The binder covers a largely helical surface on a putative restriction endonuclease domain-containing protein from Acidobacteriaceae. One target helix runs through the site, offering a mixture of aromatic, small and polar residues. A second helix lies alongside it, and loops bearing several charged side chains complete the surface.

The target sequence is: MATSVLIPISEYLKTTYRPDREYLDGEVVERHVGKWEHSRVQALLTGWFIQHERSWNIQTATEWRTQVSSTRVRIPDLVLVRSGAQPEVLEDAPLLVIEILSPDDSYSDTQQRAEDYLRMGVTTIWIIDPSTRTGRVCSGSNWMQRERLEVAGTAIYVPLDRVFEALVSGGVVEETK

The starting design, a 63-residue minibinder, is: GPTEEELDNAKRRFDQAYSTYEDYADAVEAGDEEDIEWFFYAFEYAKNRFVRYFDELAEKYLQ

The two are predicted to dock like this:
């Protein structure tokens, strides 16, 4: 067990970590390392949104430091913002936050992350679970499963069935027995 | 030199980039214009993550 050393947020914000780390109320906190399926879904989603950036008037960012409160900085797997000049650290609520689950994530940790985003004013949060091939829209303590994830009031969506089909690289060969 | 963990992390990023390249190549073969664009951007993203990680290792160990 390591003794936690508290630092001011100004010191965290000036520090580059490799890999990057979150900041929670004085503590610099390591992020779980994404496994194969997490990383693959992240790449597929990124490509999907980038091809639509012009038509949807958005910019796509992965692992962007997001200051969710005066004392907390999270690093969401993916965010969408409207096109424009963007700061080094995101302080305004993005249009969409996406969290992709990995085997190391606990329900409690995922819920705390979602609460931080909701508190900063995010209205749409997607939780994507590659292991169960599901997607959910988070609204506080309720996570509603959807086959097609959408951002209400916009044209923004993702066809999860096609994302998950791409996960099965070379394995979509039907047996003829 | 790089640790076993760092080498494994680099390999995972390389494998991800290669897998997304295969998605792109398959879409090209199928002639599906929308999938070609989708998987091109997915590949470009994964490739850039690998390159960034590799550059970080070089900065750490080759200076």
């Amino acid at each position: 067990m390591a003794t936690s050393v508290l630092i001011p947020i100004s010191e965290y914000l000036k520090t580059t970590y490799r890999p990057d780390r979150e900041y929670l109320d004085g503590e610099v906190v390591e992020r779980h390392v994404g496994k194969w399926e997490h990383s693959r879904v992240q790449a597929l989603l990124t490509g999907w949104f980038i091809q639509h950036e012009r038509s949807w008037n958005i910019q796509t960012a992965t692992e962007w430091r997001t200051q969710v409160s005066s004392t907390r900085v999270r690093i969401p797997d993916l965010v969408l913002v409207r096109s424009g000049a963007q700061p080094e650290v995101l302080e305004d609520a993005p249009l969409l936050v996406i969290e992709i689950l990995s085997p190391d994530d606990s329900y409690s940790d995922t819920q705390q992350r979602a609460e931080d985003y909701l508190r900063m004013g995010v209205t749409t949060i997607w939780i994507i679970d590659p292991s169960t091939r599901t997607g959910r829209v988070c609204s506080g303590s309720n996570w509603m499963q959807r086959e097609r994830l959408e951002v209400a009031g916009t044209a923004i969506y993702v066809p999860l069935d096609r994302v998950f089909e791409a996960l099965v690289s070379g394995g979509v060969v039907e047996e003829t027995k | 030199g790089p640790t076993e963990e760092e080498l494994d992390n680099a390999k995972r990023r390389f494998d991800q980039a290669y897998s997304t390249y295969e998605d792109y190549a398959d879409a090209v073969e199928a002639g599906d214009e929308e999938d070609i664009e989708w998987f091109f951007y997915a590949f470009e993203y994964a490739k850039n993550r690998f390159v960034r990680y590799f550059d970080e290792l070089a900065e750490k160990y080759l200076q």

The binder meets the target with two helices. Its first lies against target W36 and R40, while its second follows the target helix from Q42 to Q51 and also reaches R162, V163 and A166. Each mutant is compared with the reference, meaning the best design so far, and every replacement is made in the binder. All structures and binding effects are computed, and however plausible they seem, none has been measured.

The W38→F mutant is predicted to be far less able to bind the target. In the reference, binder W38 on the second helix packs against target G47, W48, R162 and V163 and hydrogen-bonds to the backbone of L44. Phenylalanine is still aromatic, but it is smaller and lacks the indole NH, which may explain why no reliable binding pose emerges. The starting design remains the reference.

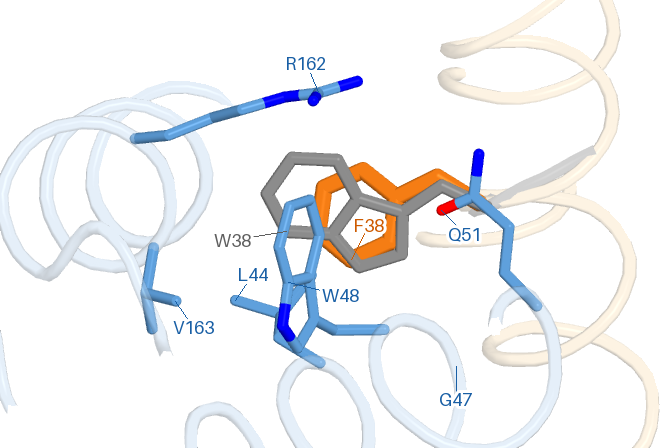
W38→F is shown with the old side chain in gray, the new one in orange, and target residues including L44, G47 and W48 in blue. The close-ups each come from a single predicted structure, whose polar contacts are dashed; a bond that most other predictions lack is treated as absent in the text.

The binder is altered by D23→A + Y41→E, and its modelled grip on the target is greatly loosened. Binder D23 on the first helix forms a salt bridge with target R40, while binder Y41 on the second covers target G47, I50 and Q51. Glutamate is probably a poor substitute for a ring lying over glycine and isoleucine, but the mutant cannot be placed with confidence and the two effects cannot be separated.

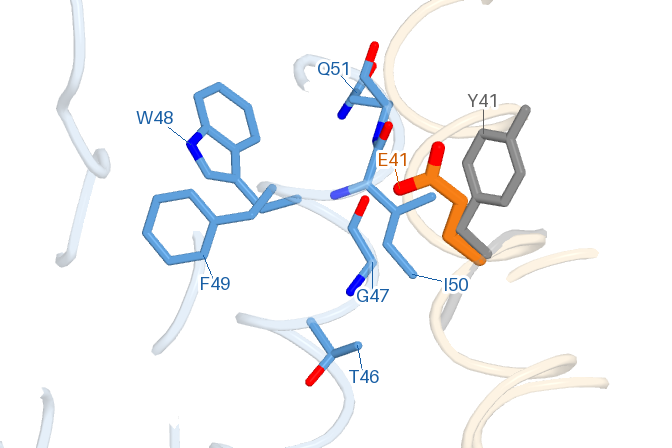
Y41→E is laid onto the reference pose near target G47, I50 and Q51.

Should D23→A + A42→I be made, recognition of the target is expected to deteriorate sharply. Binder A42 only grazes target A43, L44 and G47, and a branched isoleucine may need more room than this spot between helices affords. The pose is uncertain, however, and the salt-bridging aspartate is again missing, so crowding is only one possible cause.

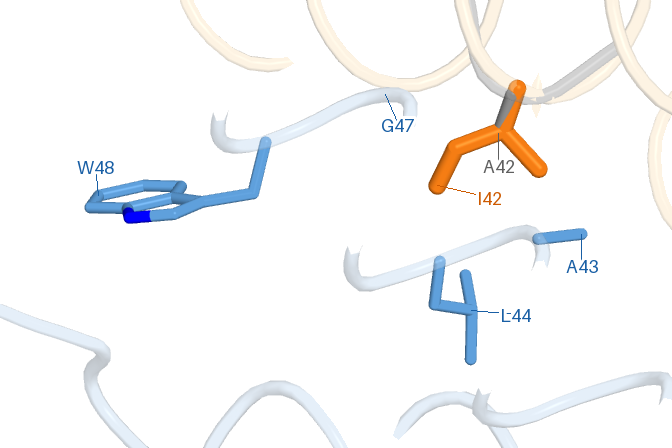
A42→I is laid onto the reference pose opposite target A43, L44 and G47.

Should the binder carry R49→A, its predicted affinity holds roughly steady. Binder R49 on the second helix forms a salt bridge with target E63, whereas alanine makes no lasting contact. The pair seems to contribute little, as is common when the attraction between charges barely repays the cost of displacing their water. The reference is unchanged.

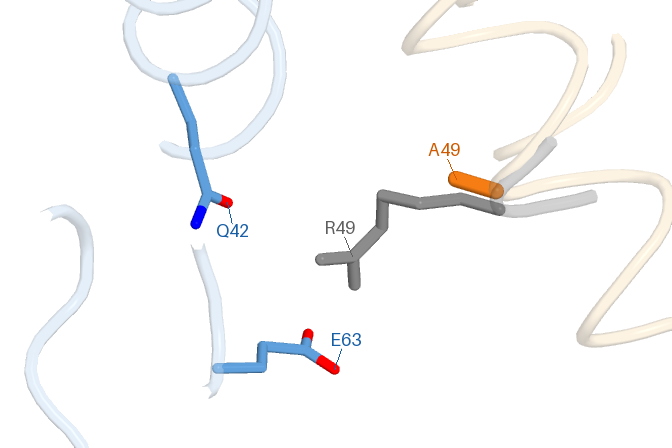
R49→A is shown beside target Q42 and E63.

The S19→Y + W38→T mutant is computed to be much less able to bind. Binder S19 on the first helix rests against target W36, but without a dependable pose the tyrosine's contacts are unknown. Threonine at binder position 38 gives up the whole indole ring, and the result for W38→F makes this the likelier cause.

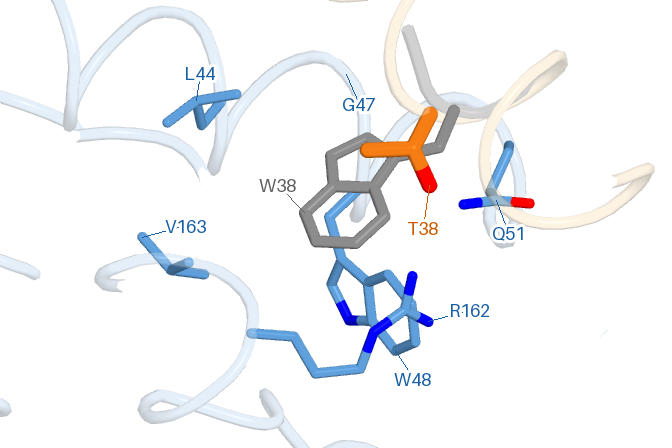
W38→T is laid onto the reference pose among target L44, G47, W48 and V163.

When the binder is altered by E34→I + Y45→W, its predicted grip is loosened severely. Binder E34 merely brushes target W48, Q51 and H52. Binder Y45 is more closely engaged, lying against target Q42, A43, T46 and T62 and hydrogen-bonding to T62. Tryptophan removes the hydroxyl and adds bulk, perhaps too much, although the mutant yields no trustworthy complex in which to check this.

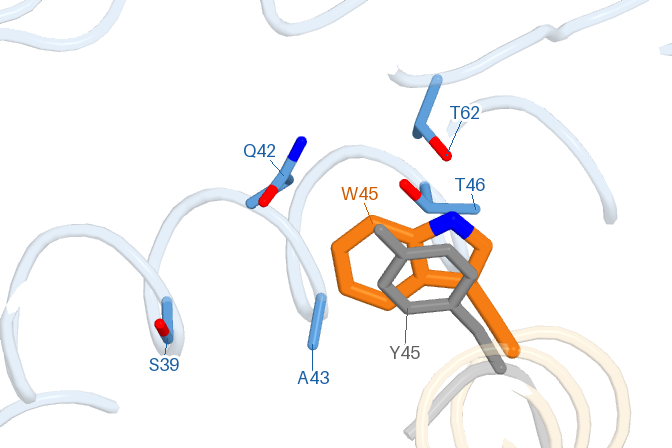
Y45→W is laid onto the reference pose near target Q42, A43, T46 and T62.

Should T20→I + F54→M be made, recognition is predicted to improve, and this mutant becomes the reference. Binder I20 touches target R40 and A43 as lightly as threonine does, and binder position 54 has no steady contact in either form. These contacts do not explain the gain. Elsewhere, binder D15 now packs against target W36, binder Q16 hydrogen-bonds to the W36 backbone, and binder E34 pairs with target R162. One or both replacements may subtly adjust how the helices sit.

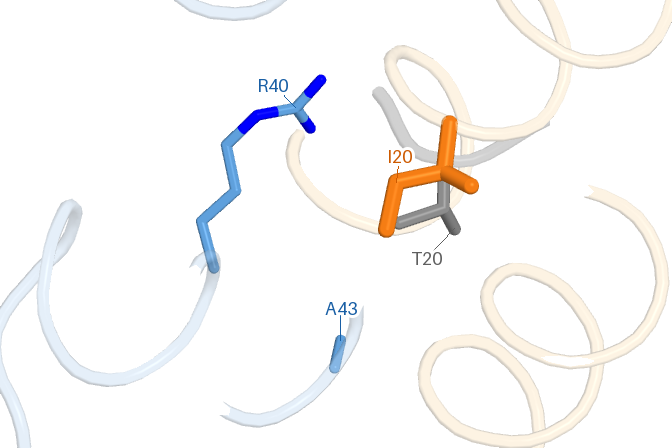
T20→I is shown facing target R40 and A43.

Should the binder carry E34→K + A42→G, its computed affinity falls steeply, and no convincing pose is found. Lysine puts a positive charge where binder E34 forms a salt bridge with the positive target R162. Glycine removes the methyl group near target A43, L44 and G47 and tends to destabilize helices. Either could be responsible.

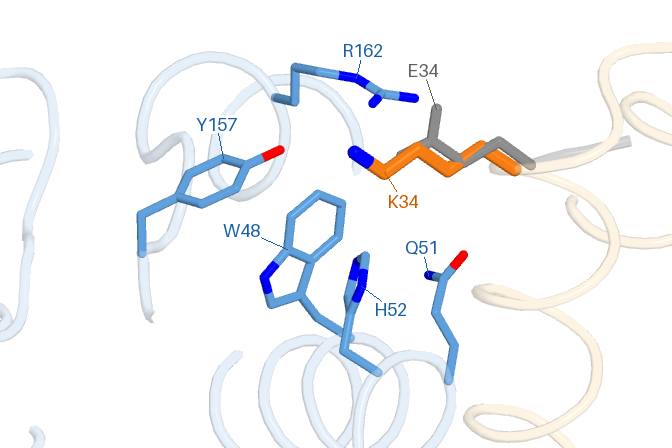
E34→K is laid onto the reference pose near target W48, Q51 and R162.

The W38→T + Y45→Q mutant is expected to be far less able to bind. Two aromatic residues of the second helix, which hydrogen-bond to target L44 and T62 respectively, give way to smaller polar ones. These can also form hydrogen bonds, but presumably cannot replace the broad packing surfaces of the rings. The mutant's position on the target is unresolved.

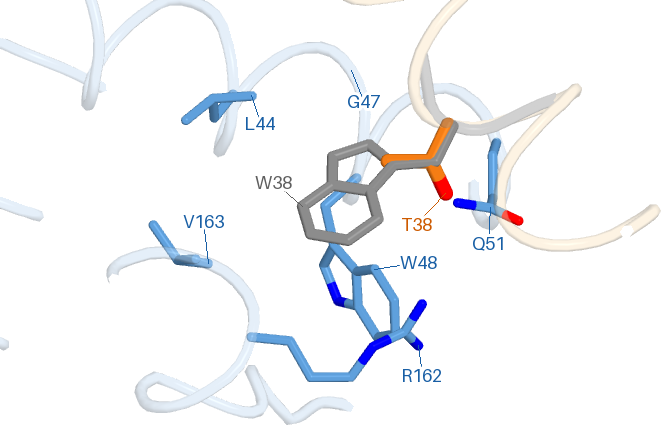
W38→T is laid onto the reference pose beside target L44, W48, R162 and V163.

The binder is altered by Q16→V, and its modelled grip is thereby tightened. Binder Q16 packs against target W36 and hydrogen-bonds to its backbone. Valine gives up that bond but packs against target S39 and R40 as well as W36. Binder R12 also gains contact with target K35, while binder S19 loses a hydrogen bond to the backbone of target G170. A compact nonpolar side chain apparently suits this patch well enough to outweigh the lost bonds, and V16 joins the reference.

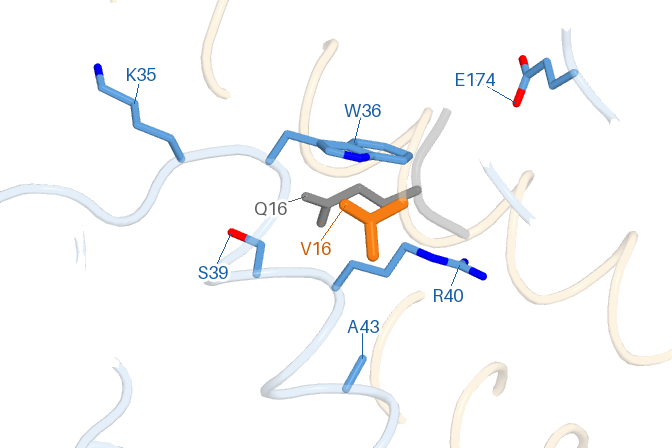
Q16→V is shown against target W36, S39 and R40.

Should Y45→H be made, recognition is predicted to deteriorate. Histidine preserves the packing against target A43, T46 and T62 but loses the hydrogen bond to T62, and a new bond from binder R49 to target Q42 does not make up the difference. This single replacement suggests that the reach of tyrosine and its hydroxyl matter here.

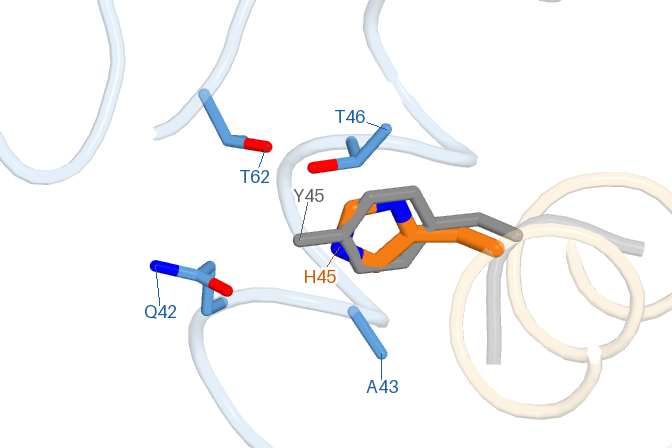
Y45→H is shown with target Q42, A43, T46 and T62.

Should the binder carry F39→V + Y45→L, its expected affinity falls a long way. Binder F39 lies on the hydrophobic target residues L44 and A166, which valine may be too short to reach. Leucine at binder position 45 offers neither a ring nor a hydroxyl for target T62. No reliable pose results, and the share due to each replacement is unknown.

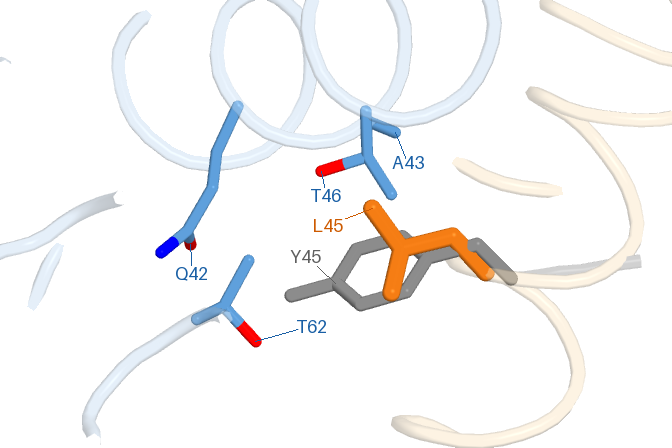
Y45→L is laid onto the reference pose near target A43, T46 and T62.

The R49→S mutant is predicted to be about as able to bind as the reference, and is not carried forward. Serine loses the salt bridge to target E63 and forms no steady contact in its place. The agreement with the alanine mutant strengthens the inference that this bridge is dispensable.

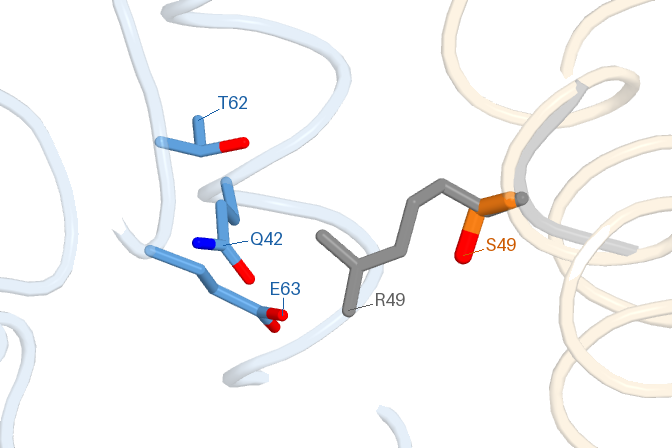
R49→S is shown near target Q42, T62 and E63.

When the binder is altered by R12→W + W38→T, its computed grip is loosened. Binder position 12 exchanges contacts with target K35 and W36 for contacts with G34, K35 and S39. Binder T38 still touches target W48, now joined by binder E34, and hydrogen-bonds to target Q51. However, it loses the bond to target L44 and the packing against G47, R162 and V163. The decline is milder than in the earlier mutants carrying T38, but the reference also differs, so binder W12 cannot be credited.

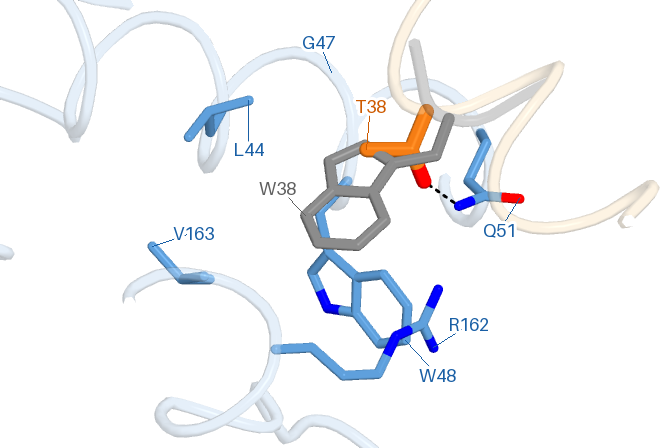
W38→T is shown among target L44, G47, W48 and Q51.

Should S19→Y + Y45→H be made, recognition is expected to deteriorate greatly. Binder Y19 keeps contact with target W36 and reaches G170, but loses the hydrogen bond that serine makes to target R40 in this reference. Binder H45 retains its packing and hydrogen-bonds to target Q42 instead of T62. Since Y45→H alone costs less, tyrosine at position 19 probably adds to the harm, at least in this combination.

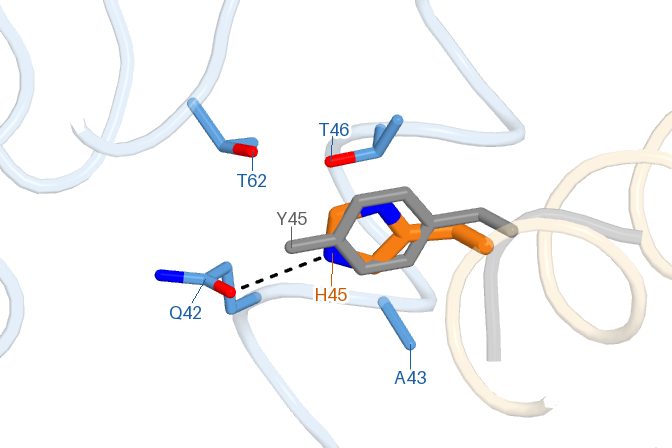
Y45→H is shown beside target Q42, A43, T46 and T62.

Should the binder carry W38→F + Y41→H, its predicted affinity falls sharply. Binder F38 packs against target L44, G47 and W48, but lacks the backbone hydrogen bond and no longer reaches R162 or V163. Binder H41 keeps the tyrosine's contacts with target G47, I50 and Q51. The visible losses point to position 38, in keeping with W38→F alone, although a cost from the smaller ring at position 41 is not excluded.

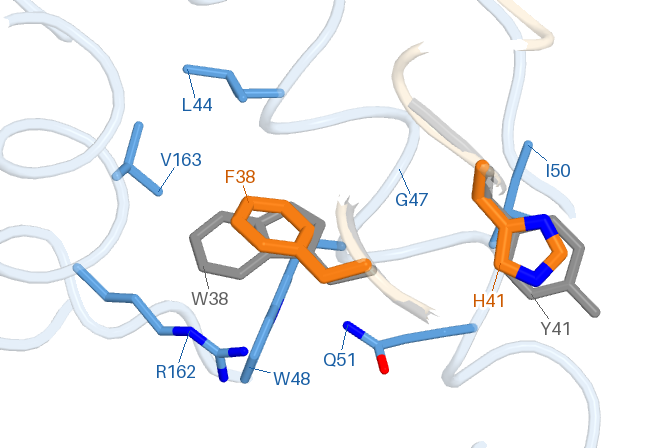
W38→F + Y41→H is shown with target L44, G47, W48, I50 and Q51.

The binder is altered by D23→M + R52→N, and its modelled grip is tightened. Binder M23 gives up the salt bridge to target R40 and instead packs against target L44, A166, L167 and G170, a mostly nonpolar patch suited to a long, flexible, hydrophobic side chain. Binder position 52 makes no steady contact before or after. Methionine is therefore the likelier source of the gain, though no mutant isolates it, and both replacements are kept.

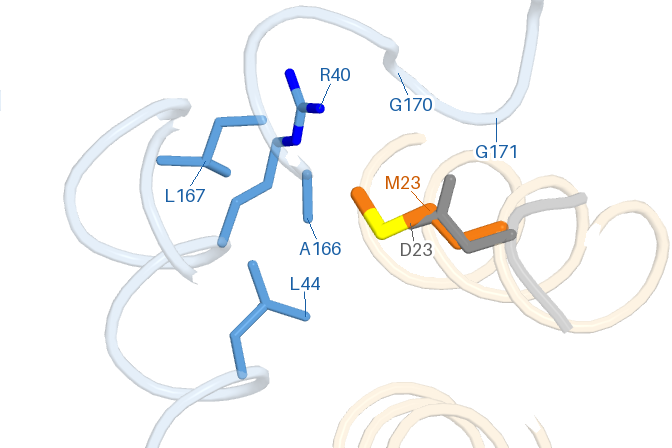
D23→M is shown with target R40, L44, A166, L167 and G170.

The best design of the series thus carries Q16→V + T20→I + D23→M + R52→N + F54→M. Its interface is modelled with confidence, and it is predicted to bind far better than the starting design.

Its sequence is: GPTEEELDNAKRRFDVAYSIYEMYADAVEAGDEEDIEWFFYAFEYAKNRFVNYMDELAEKYLQ

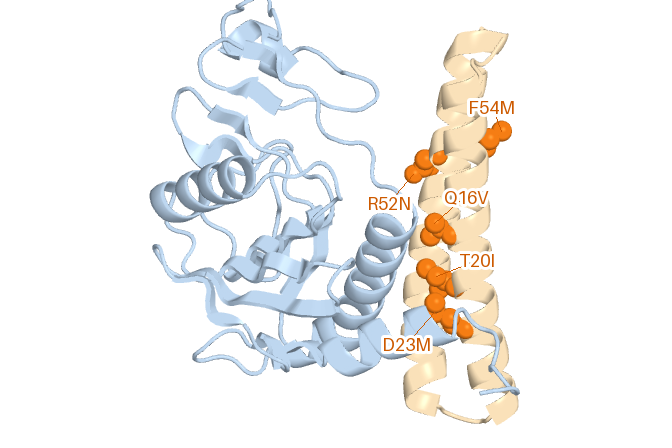
The final complex is shown with the target in pale blue, the binder in pale orange, and side chains that differ from the start as orange spheres.

Against this target, the predictions favor a row of aromatic side chains on the binder's second helix. The clearest preferences are for tryptophan at position 38, which spans target G47, W48, R162 and V163 and bonds to the L44 backbone, and for tyrosine at position 45, which bonds to target T62. Every mutant that replaces either fares worse, even with another aromatic residue. Binder F39, Y41 and the small A42 complete this face and are sensible to retain, as are S19 and E34, although the evidence for each comes only from paired replacements.

On the binder's first helix, the predictions favor nonpolar packing: a compact valine at position 16 against target W36, S39 and R40, and probably methionine at position 23 against target L44, A166 and L167. Binder I20, N52 and M54 belong to favorable pairs, but their individual roles are unclear. Salt bridges appear less dependable as sources of predicted affinity, since the one at binder position 49 can go at little cost and the best design does without the one at position 23. The changes to avoid are those that shrink or reshape the central aromatic residues and, more tentatively, those that put a bulky residue or glycine at binder position 42, a large ring at position 19, or a positive charge beside target R162.